How can a small protein grip a surface where greasy side chains lie among acidic groups and exposed backbone? This site on endoribonuclease YbeY from Bacillus anthracis poses that problem: covering nonpolar atoms is favorable, but burying polar ones without partners is costly. All structures and outcomes here are computed predictions rather than experimental findings.

Target: MSLLIDFIDETEEVKEEYVNLIREILGKAAQMEKIEDGAELSVTFVDNERIREINRDYRDKDQPTDVISFAMEEMGEGEMEIVGVEMPRMLGDLIISIPRAKEQAEEYGHSFDRELGFLALHGFLHLLGYDHMTEEDEKEMFGRQKEILEAFGLGR

Starting 66-residue minibinder: SPIKLGGPIFLRRAKEFFENSGNIEILDFLEEEYDKAKTLKDHKKVFKLYRKYMAEVKIEKKKEAQ

Co-folded model of the target and the binder:
Amino acid sequence: MSLLIDFIDETEEVKEEYVNLIREILGKAAQMEKIEDGAELSVTFVDNERIREINRDYRDKDQPTDVISFAMEEMGEGEMEIVGVEMPRMLGDLIISIPRAKEQAEEYGHSFDRELGFLALHGFLHLLGYDHMTEEDEKEMFGRQKEILEAFGLGR
Amino acid sequence: SPIKLGGPIFLRRAKEFFENSGNIEILDFLEEEYDKAKTLKDHKKVFKLYRKYMAEVKIEKKKEAQ
Repeated sequence: MSLLIDFIDETEEVKEEYVNLIREILGKAAQMEKIEDGAELSVTFVDNERIREINRDYRDKDQPTDVISFAMEEMGEGEMEIVGVEMPRMLGDLIISIPRAKEQAEEYGHSFDRELGFLALHGFLHLLGYDHMTEEDEKEMFGRQKEILEAFGLGR
Repeated sequence: SPIKLGGPIFLRRAKEFFENSGNIEILDFLEEEYDKAKTLKDHKKVFKLYRKYMAEVKIEKKKEAQ
């Protein structure tokens, strides 16, 4: 099993087909980024009020947003390197606003599954370290997103 | 109520690993620190402790196998 994803749907409205789509998209992304087997993350679906609270409480931004990524991966100094012990990665958490995804799908003329897939993929790439962006990093991240979405027929 | 980062995955994996290795004291400590965590910095600290103790247990098991 390449990627271990815990899905939590606080909205109770995300159909299983969308969860399966995200699992497949992120699995492909992990493969293309050469992520080790057993890497872990969570994906939580929330409403706008909830994501605003999370944004305020953890990022000091009292406003709704479409996706939040909490990268948990900061390796400790030295100890694992000294003995060469292999440790599974815990990438972190993705928080996705379902109402905001619906609004953006309508605004951009996309299907809901296309917008949801994009937000999940975007957040995942941020967990992997694309979150301290130079202009070159932003271009690389966008190119990666495009490649993966095209593989699922969602880029066009 | 505030969202607990890592949530059920963290607790399940910590319990599974430390119970199976006979390190209940470590598990109790980690669960207490997790319950106290309120900020992103707190959660990252708990995750670092979890990985530190996991590595130490793995190192100890490697020595016993020699």

Each trial alters the reference, the best design so far, and is compared with it. Residues belong to the binder unless marked as the target's.

## Trial 1

In helix 3, R51 touches target M87 and hydrogen-bonds to the backbone of target P88. What does R51Q do?

Prediction: The change is tolerated, and the reference stays. Q51 cannot be placed reliably, so contacts offer no explanation.

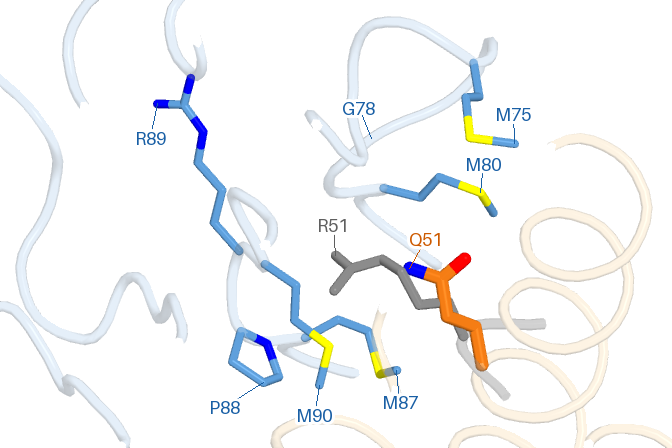
R51Q (old side chain gray, new orange) with target residues including M87 and P88 (blue). The close-ups each come from a single predicted structure, whose polar contacts are dashed; the text counts only contacts that most of the models share.

## Trial 2

Loop residue I3 lies against target I54, Y58 and I95. In helix 3, K58 meets target V85, M87 and the E86 backbone. What follows from I3M with K58F?

Prediction: Predicted affinity rises, and both changes are kept. M3 contacts target I54, D93 and I95, retaining a backbone hydrogen bond to target Y58, while F58 rests on target V85. Better nonpolar fit may be responsible, though neither change is tested alone.

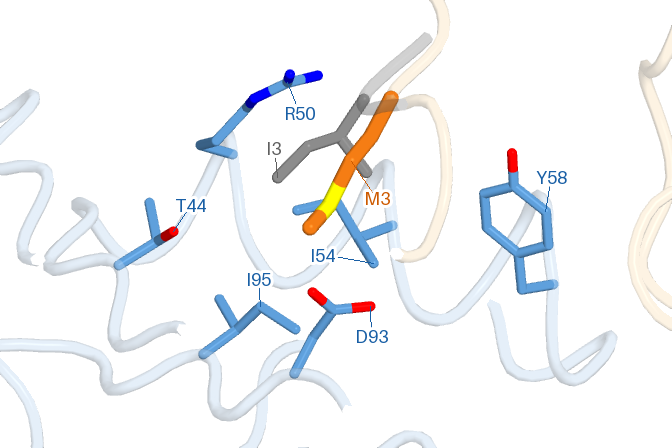
I3M with target I54, Y58, D93 and I95.

## Trial 3

H43, in helix 3, leans against target Y58. How does H43Y fare?

Prediction: It is predicted to be advantageous and joins the reference. Y43 touches the same tyrosine, which its larger ring may cover better.

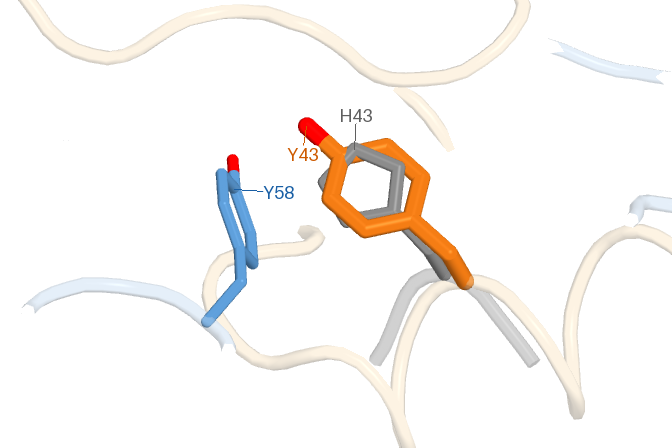
H43Y with target Y58.

## Trial 4

In helix 1, R13 forms a salt bridge with target E40 and contacts target G38, P88 and M90. In helix 3, K44 touches target E74. What about R13W with K44N?

Prediction: Predicted affinity falls slightly, so the reference stands. W13 hydrogen-bonds to target E40 and touches target P88, while N44 still meets target E74. A new salt bridge from K48 to target E74 may partly offset the lost one.

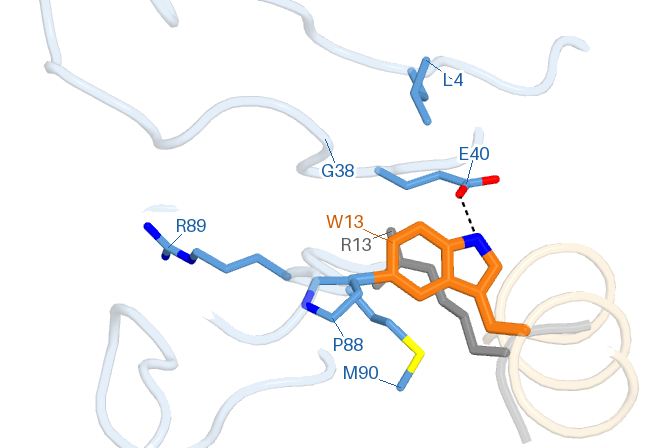
R13W with target G38, E40, P88 and M90.

## Trial 5

M3 sits against target I54, D93 and I95, and F58 against target V83 and V85. What happens with M3F and F58K?

Prediction: Predicted affinity holds steady, and neither is kept. F3 additionally reaches target T44, while K58 loses target V83 but bonds to the target's E86 backbone. The effects may cancel, or both may be small.

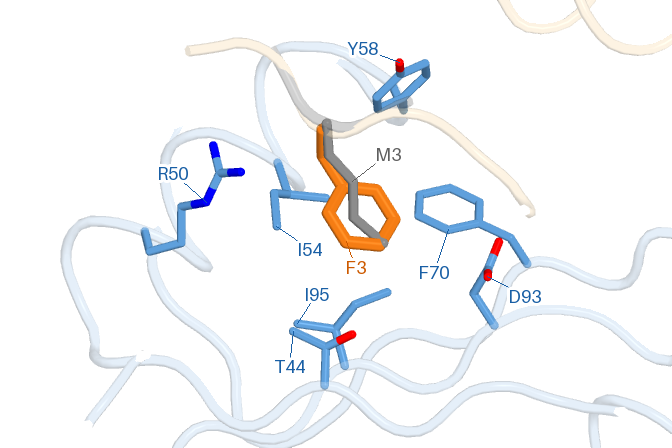
M3F with target T44, I54, D93 and I95.

## Trial 6

In helix 1, I9 touches target E40, L41 and M90, while R13 pairs with target E40. How do I9R and R13L compare?

Prediction: The pair is tolerated, leaving the reference unchanged. R9 forms salt bridges with target D6, E40 and D93, and L13 lies on target P88 and M90. The new arginine plausibly takes over the old one's charge pairing.

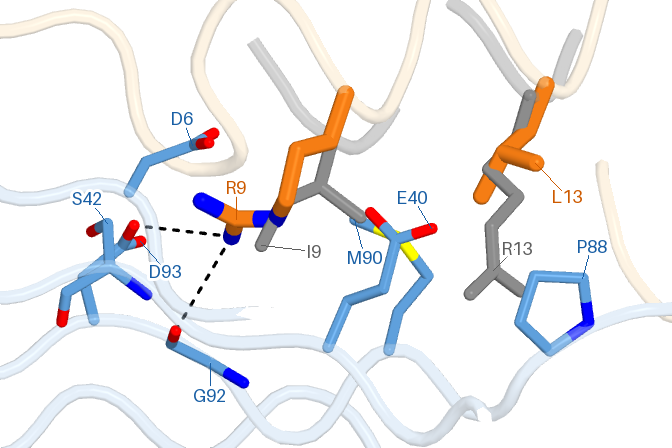
I9R and R13L with target D6, E40, P88, M90 and D93.

## Trial 7

Along helix 3, Y50 covers target M90, and F58 covers target V83 and V85. What comes of Y50I with F58Y?

Prediction: Predicted affinity falls steeply, and both are dropped. No reliable binding arrangement emerges. Losing a ring beside methionine or adding a hydroxyl beside valines could each spoil the fit.

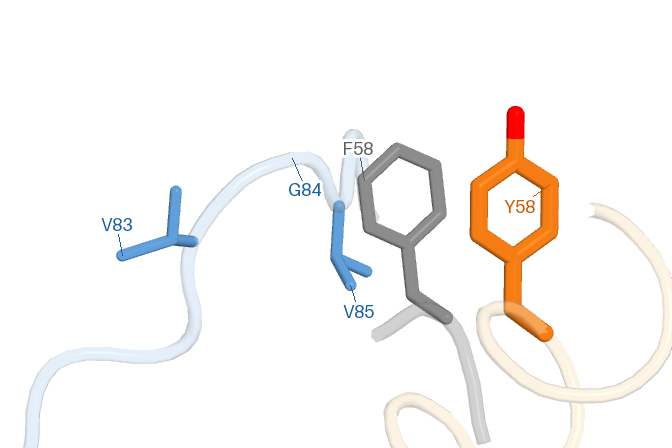
F58Y with target V83, G84 and V85.

## Trial 8

The backbone of loop residue G6 hydrogen-bonds to target D93, whereas K52 in helix 3 has no lasting target partner. What do G6R and K52A do?

Prediction: Together they are predicted to be severely damaging and are discarded. The binder's placement becomes uncertain. The loop may need glycine's small size or flexibility, although K52A could contribute.

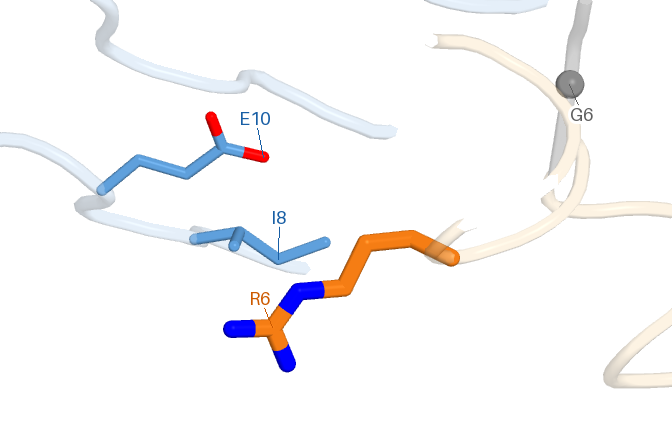
G6R with target I8 and E10, the old binder overlaid on the new pose.

## Trial 9

In the loops, the S1 backbone bonds to target R50, and T39 grazes target Y58. Do S1P and T39S matter?

Prediction: Little changes, and the reference remains. P1 and S39 preserve both contacts, which probably depend little on these side chains.

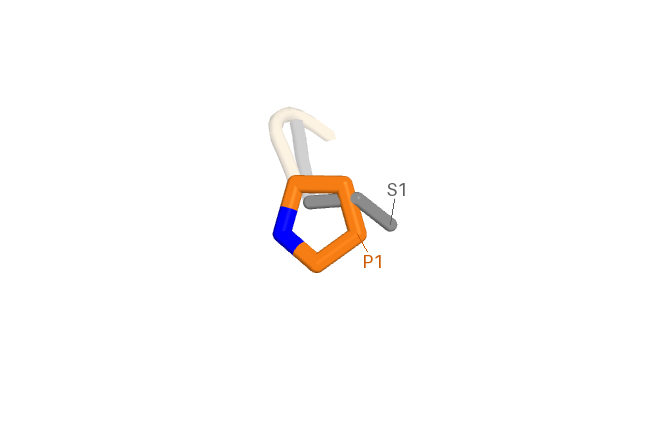
S1P, with no target residue near enough to draw.

## Trial 10

In helix 3, F47 touches target M72, while E56 makes no consistent target contact. How does F47Y with E56R fare?

Prediction: The combination is tolerated but not adopted. Y47 keeps target M72 and adds target M90, bonding to its backbone; R56 stays unengaged. Hydrogen bonds lost at S1 and R13 may offset the gain.

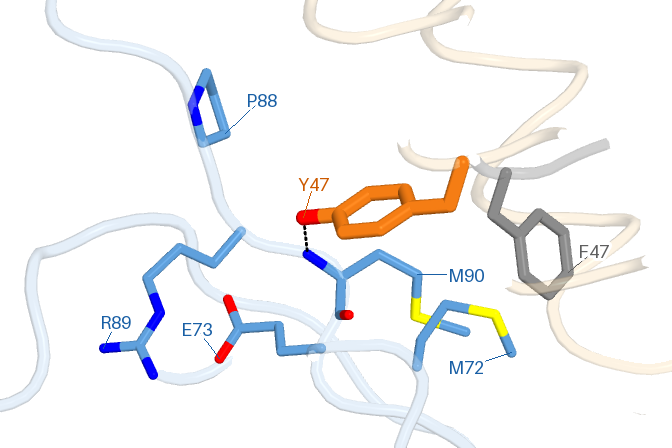
F47Y with target M72 and M90.

## Trial 11

D35 in helix 2 lacks a regular target partner, and R51 now bonds to the backbone of target M72. What follows from D35E with R51E?

Prediction: Predicted affinity rises, making this the reference. E35 remains unengaged, but E51 nestles against target G76 and M80 and hydrogen-bonds to the target backbone at E77 and G78. K44 and F47 also gain target M75. Glutamate accepts hydrogen bonds from backbone NH groups, probably more strongly than the neutral glutamine tried earlier. That could explain the gain, though D35E may contribute.

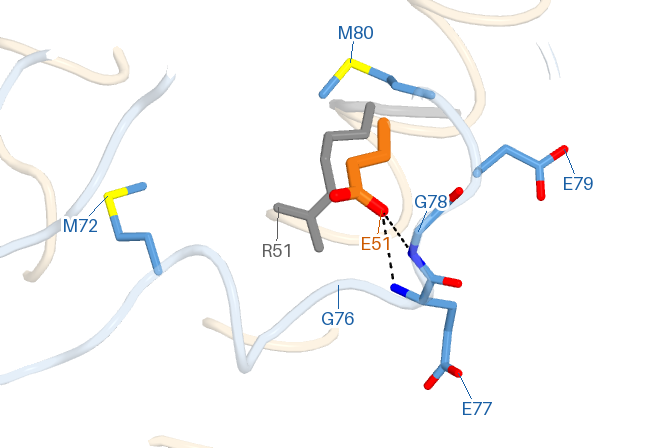
R51E with target M72, G76, E77, G78 and M80.

## Trial 12

E56 still has no persistent contact with the target. What does E56K do alone?

Prediction: It is predicted to be damaging and is not kept. K56 finds no partner, yet the binder shifts, and I9 loses target L41 and M90. The cause is unclear, since the similarly charged E56R is tolerated alongside F47Y.

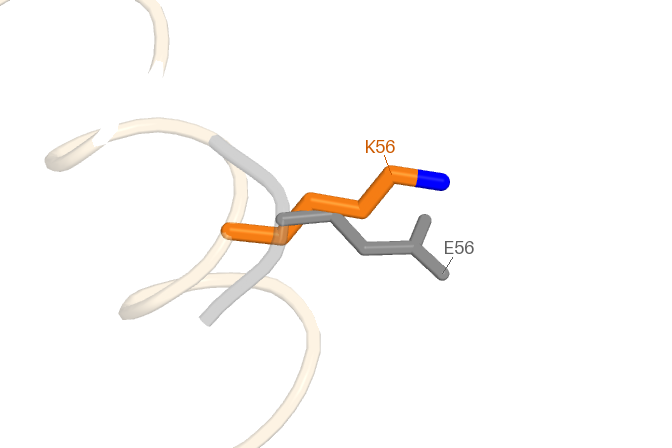
E56K, with no target residue within drawing range.

## Trial 13

K41, in helix 3, has no stable target contact. What is the effect of K41E?

Prediction: Predicted affinity is essentially unchanged, as is the reference. E41 also lacks a partner, which may be why reversing the charge matters little.

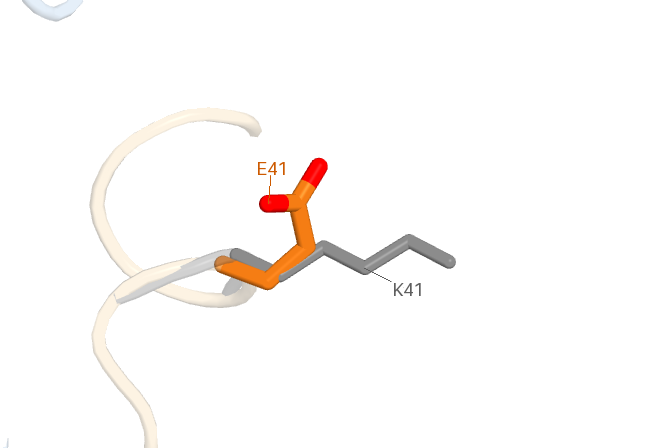
K41E, with no target residue close enough to show.

## Trial 14

G6 bonds through its backbone to target D93, and I9 meets target E40, L41 and M90. What about G6N with I9L?

Prediction: A large fall in predicted affinity rules the pair out, and the modelled contacts are unreliable. Both replacements of G6 accompany steep losses, suggesting a need for glycine, but neither is isolated.

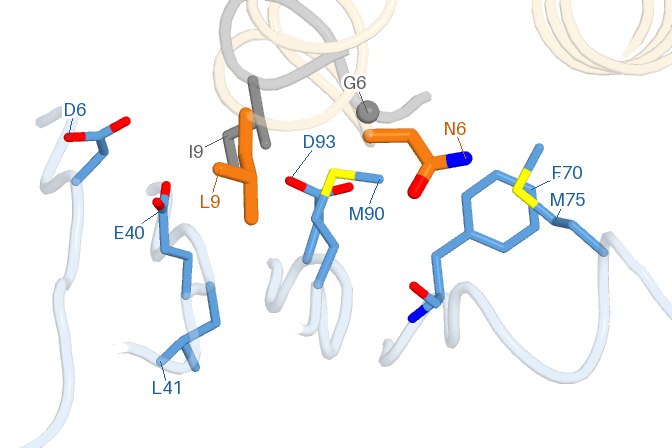
I9L and G6N with target E40, L41, M90 and D93.

## Trial 15

K15 in helix 1 has no regular target contact, while I59 in helix 3 touches target V83. How do K15A and I59K fare?

Prediction: They are predicted to be highly damaging, and the reference stays. The complex cannot be modelled with confidence. Lysine may suit the nonpolar valine poorly, or K15A may disturb the binder itself.

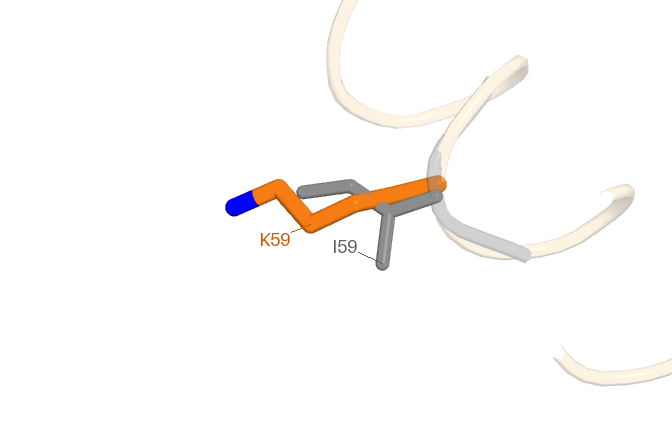
I59K, the old binder overlaid on the new pose, with no target residue near enough to draw.

## Trial 16

In helix 3, K44 rests on target M75, and M54 on target M80 and M87. What results from K44W with M54A?

Prediction: Predicted affinity falls sharply, so neither is retained. Without a dependable bound structure, the reason is speculative: alanine may leave a gap between the methionines, or tryptophan may crowd target M75.

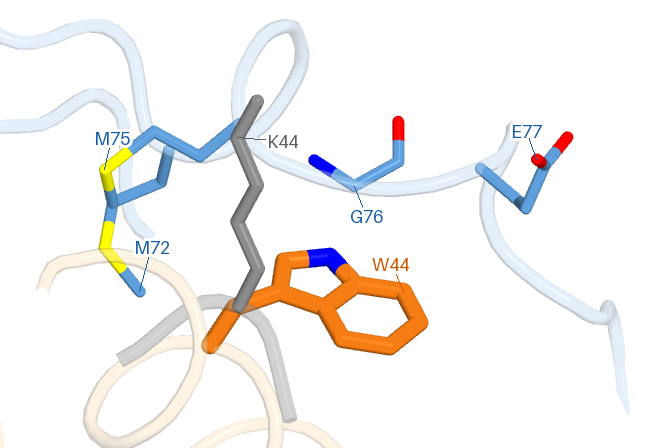
K44W with target M72, M75, G76 and E77.

## What this target wants

The best design carries I3M, D35E, H43Y, R51E and K58F. Its predicted binding is far better than the starting design's, and its interface is modelled with moderate confidence.

Final sequence: SPMKLGGPIFLRRAKEFFENSGNIEILDFLEEEYEKAKTLKDYKKVFKLYEKYMAEVFIEKKKEAQ

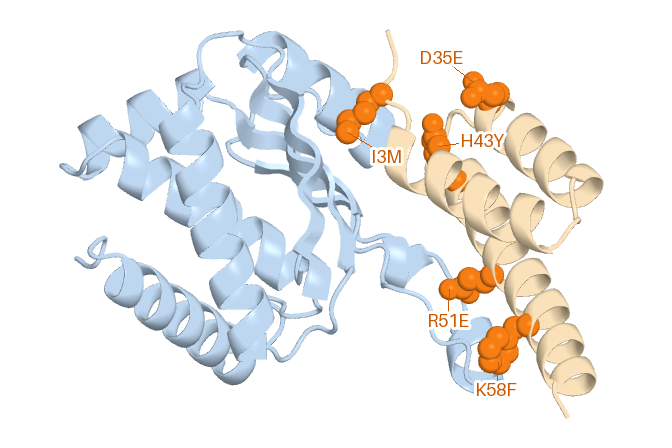
The final complex, with the target pale blue, the binder pale orange and changed side chains as orange spheres.

The predictions favor a largely nonpolar face on helix 3: tyrosine at 43 against target Y58, aromatic rings at 47 and 50 and methionine at 54 against the target's methionines, and F58 and I59 around target V83. Within that face, they favor glutamate at 51 to meet the target backbone at E77 and G78.

Elsewhere, they favor a sizeable nonpolar residue at 3 beside target I54 and I95, glycine at 6 beside target D93, and an arginine near target E40, whether at 13 or 9.

They argue against lysine at 56. On the weaker evidence of paired changes, they also discourage replacing G6, shrinking Y50 or M54, adding bulk at 44, and making the F58 and I59 patch more polar, although lysine at 58 is tolerated alongside M3F.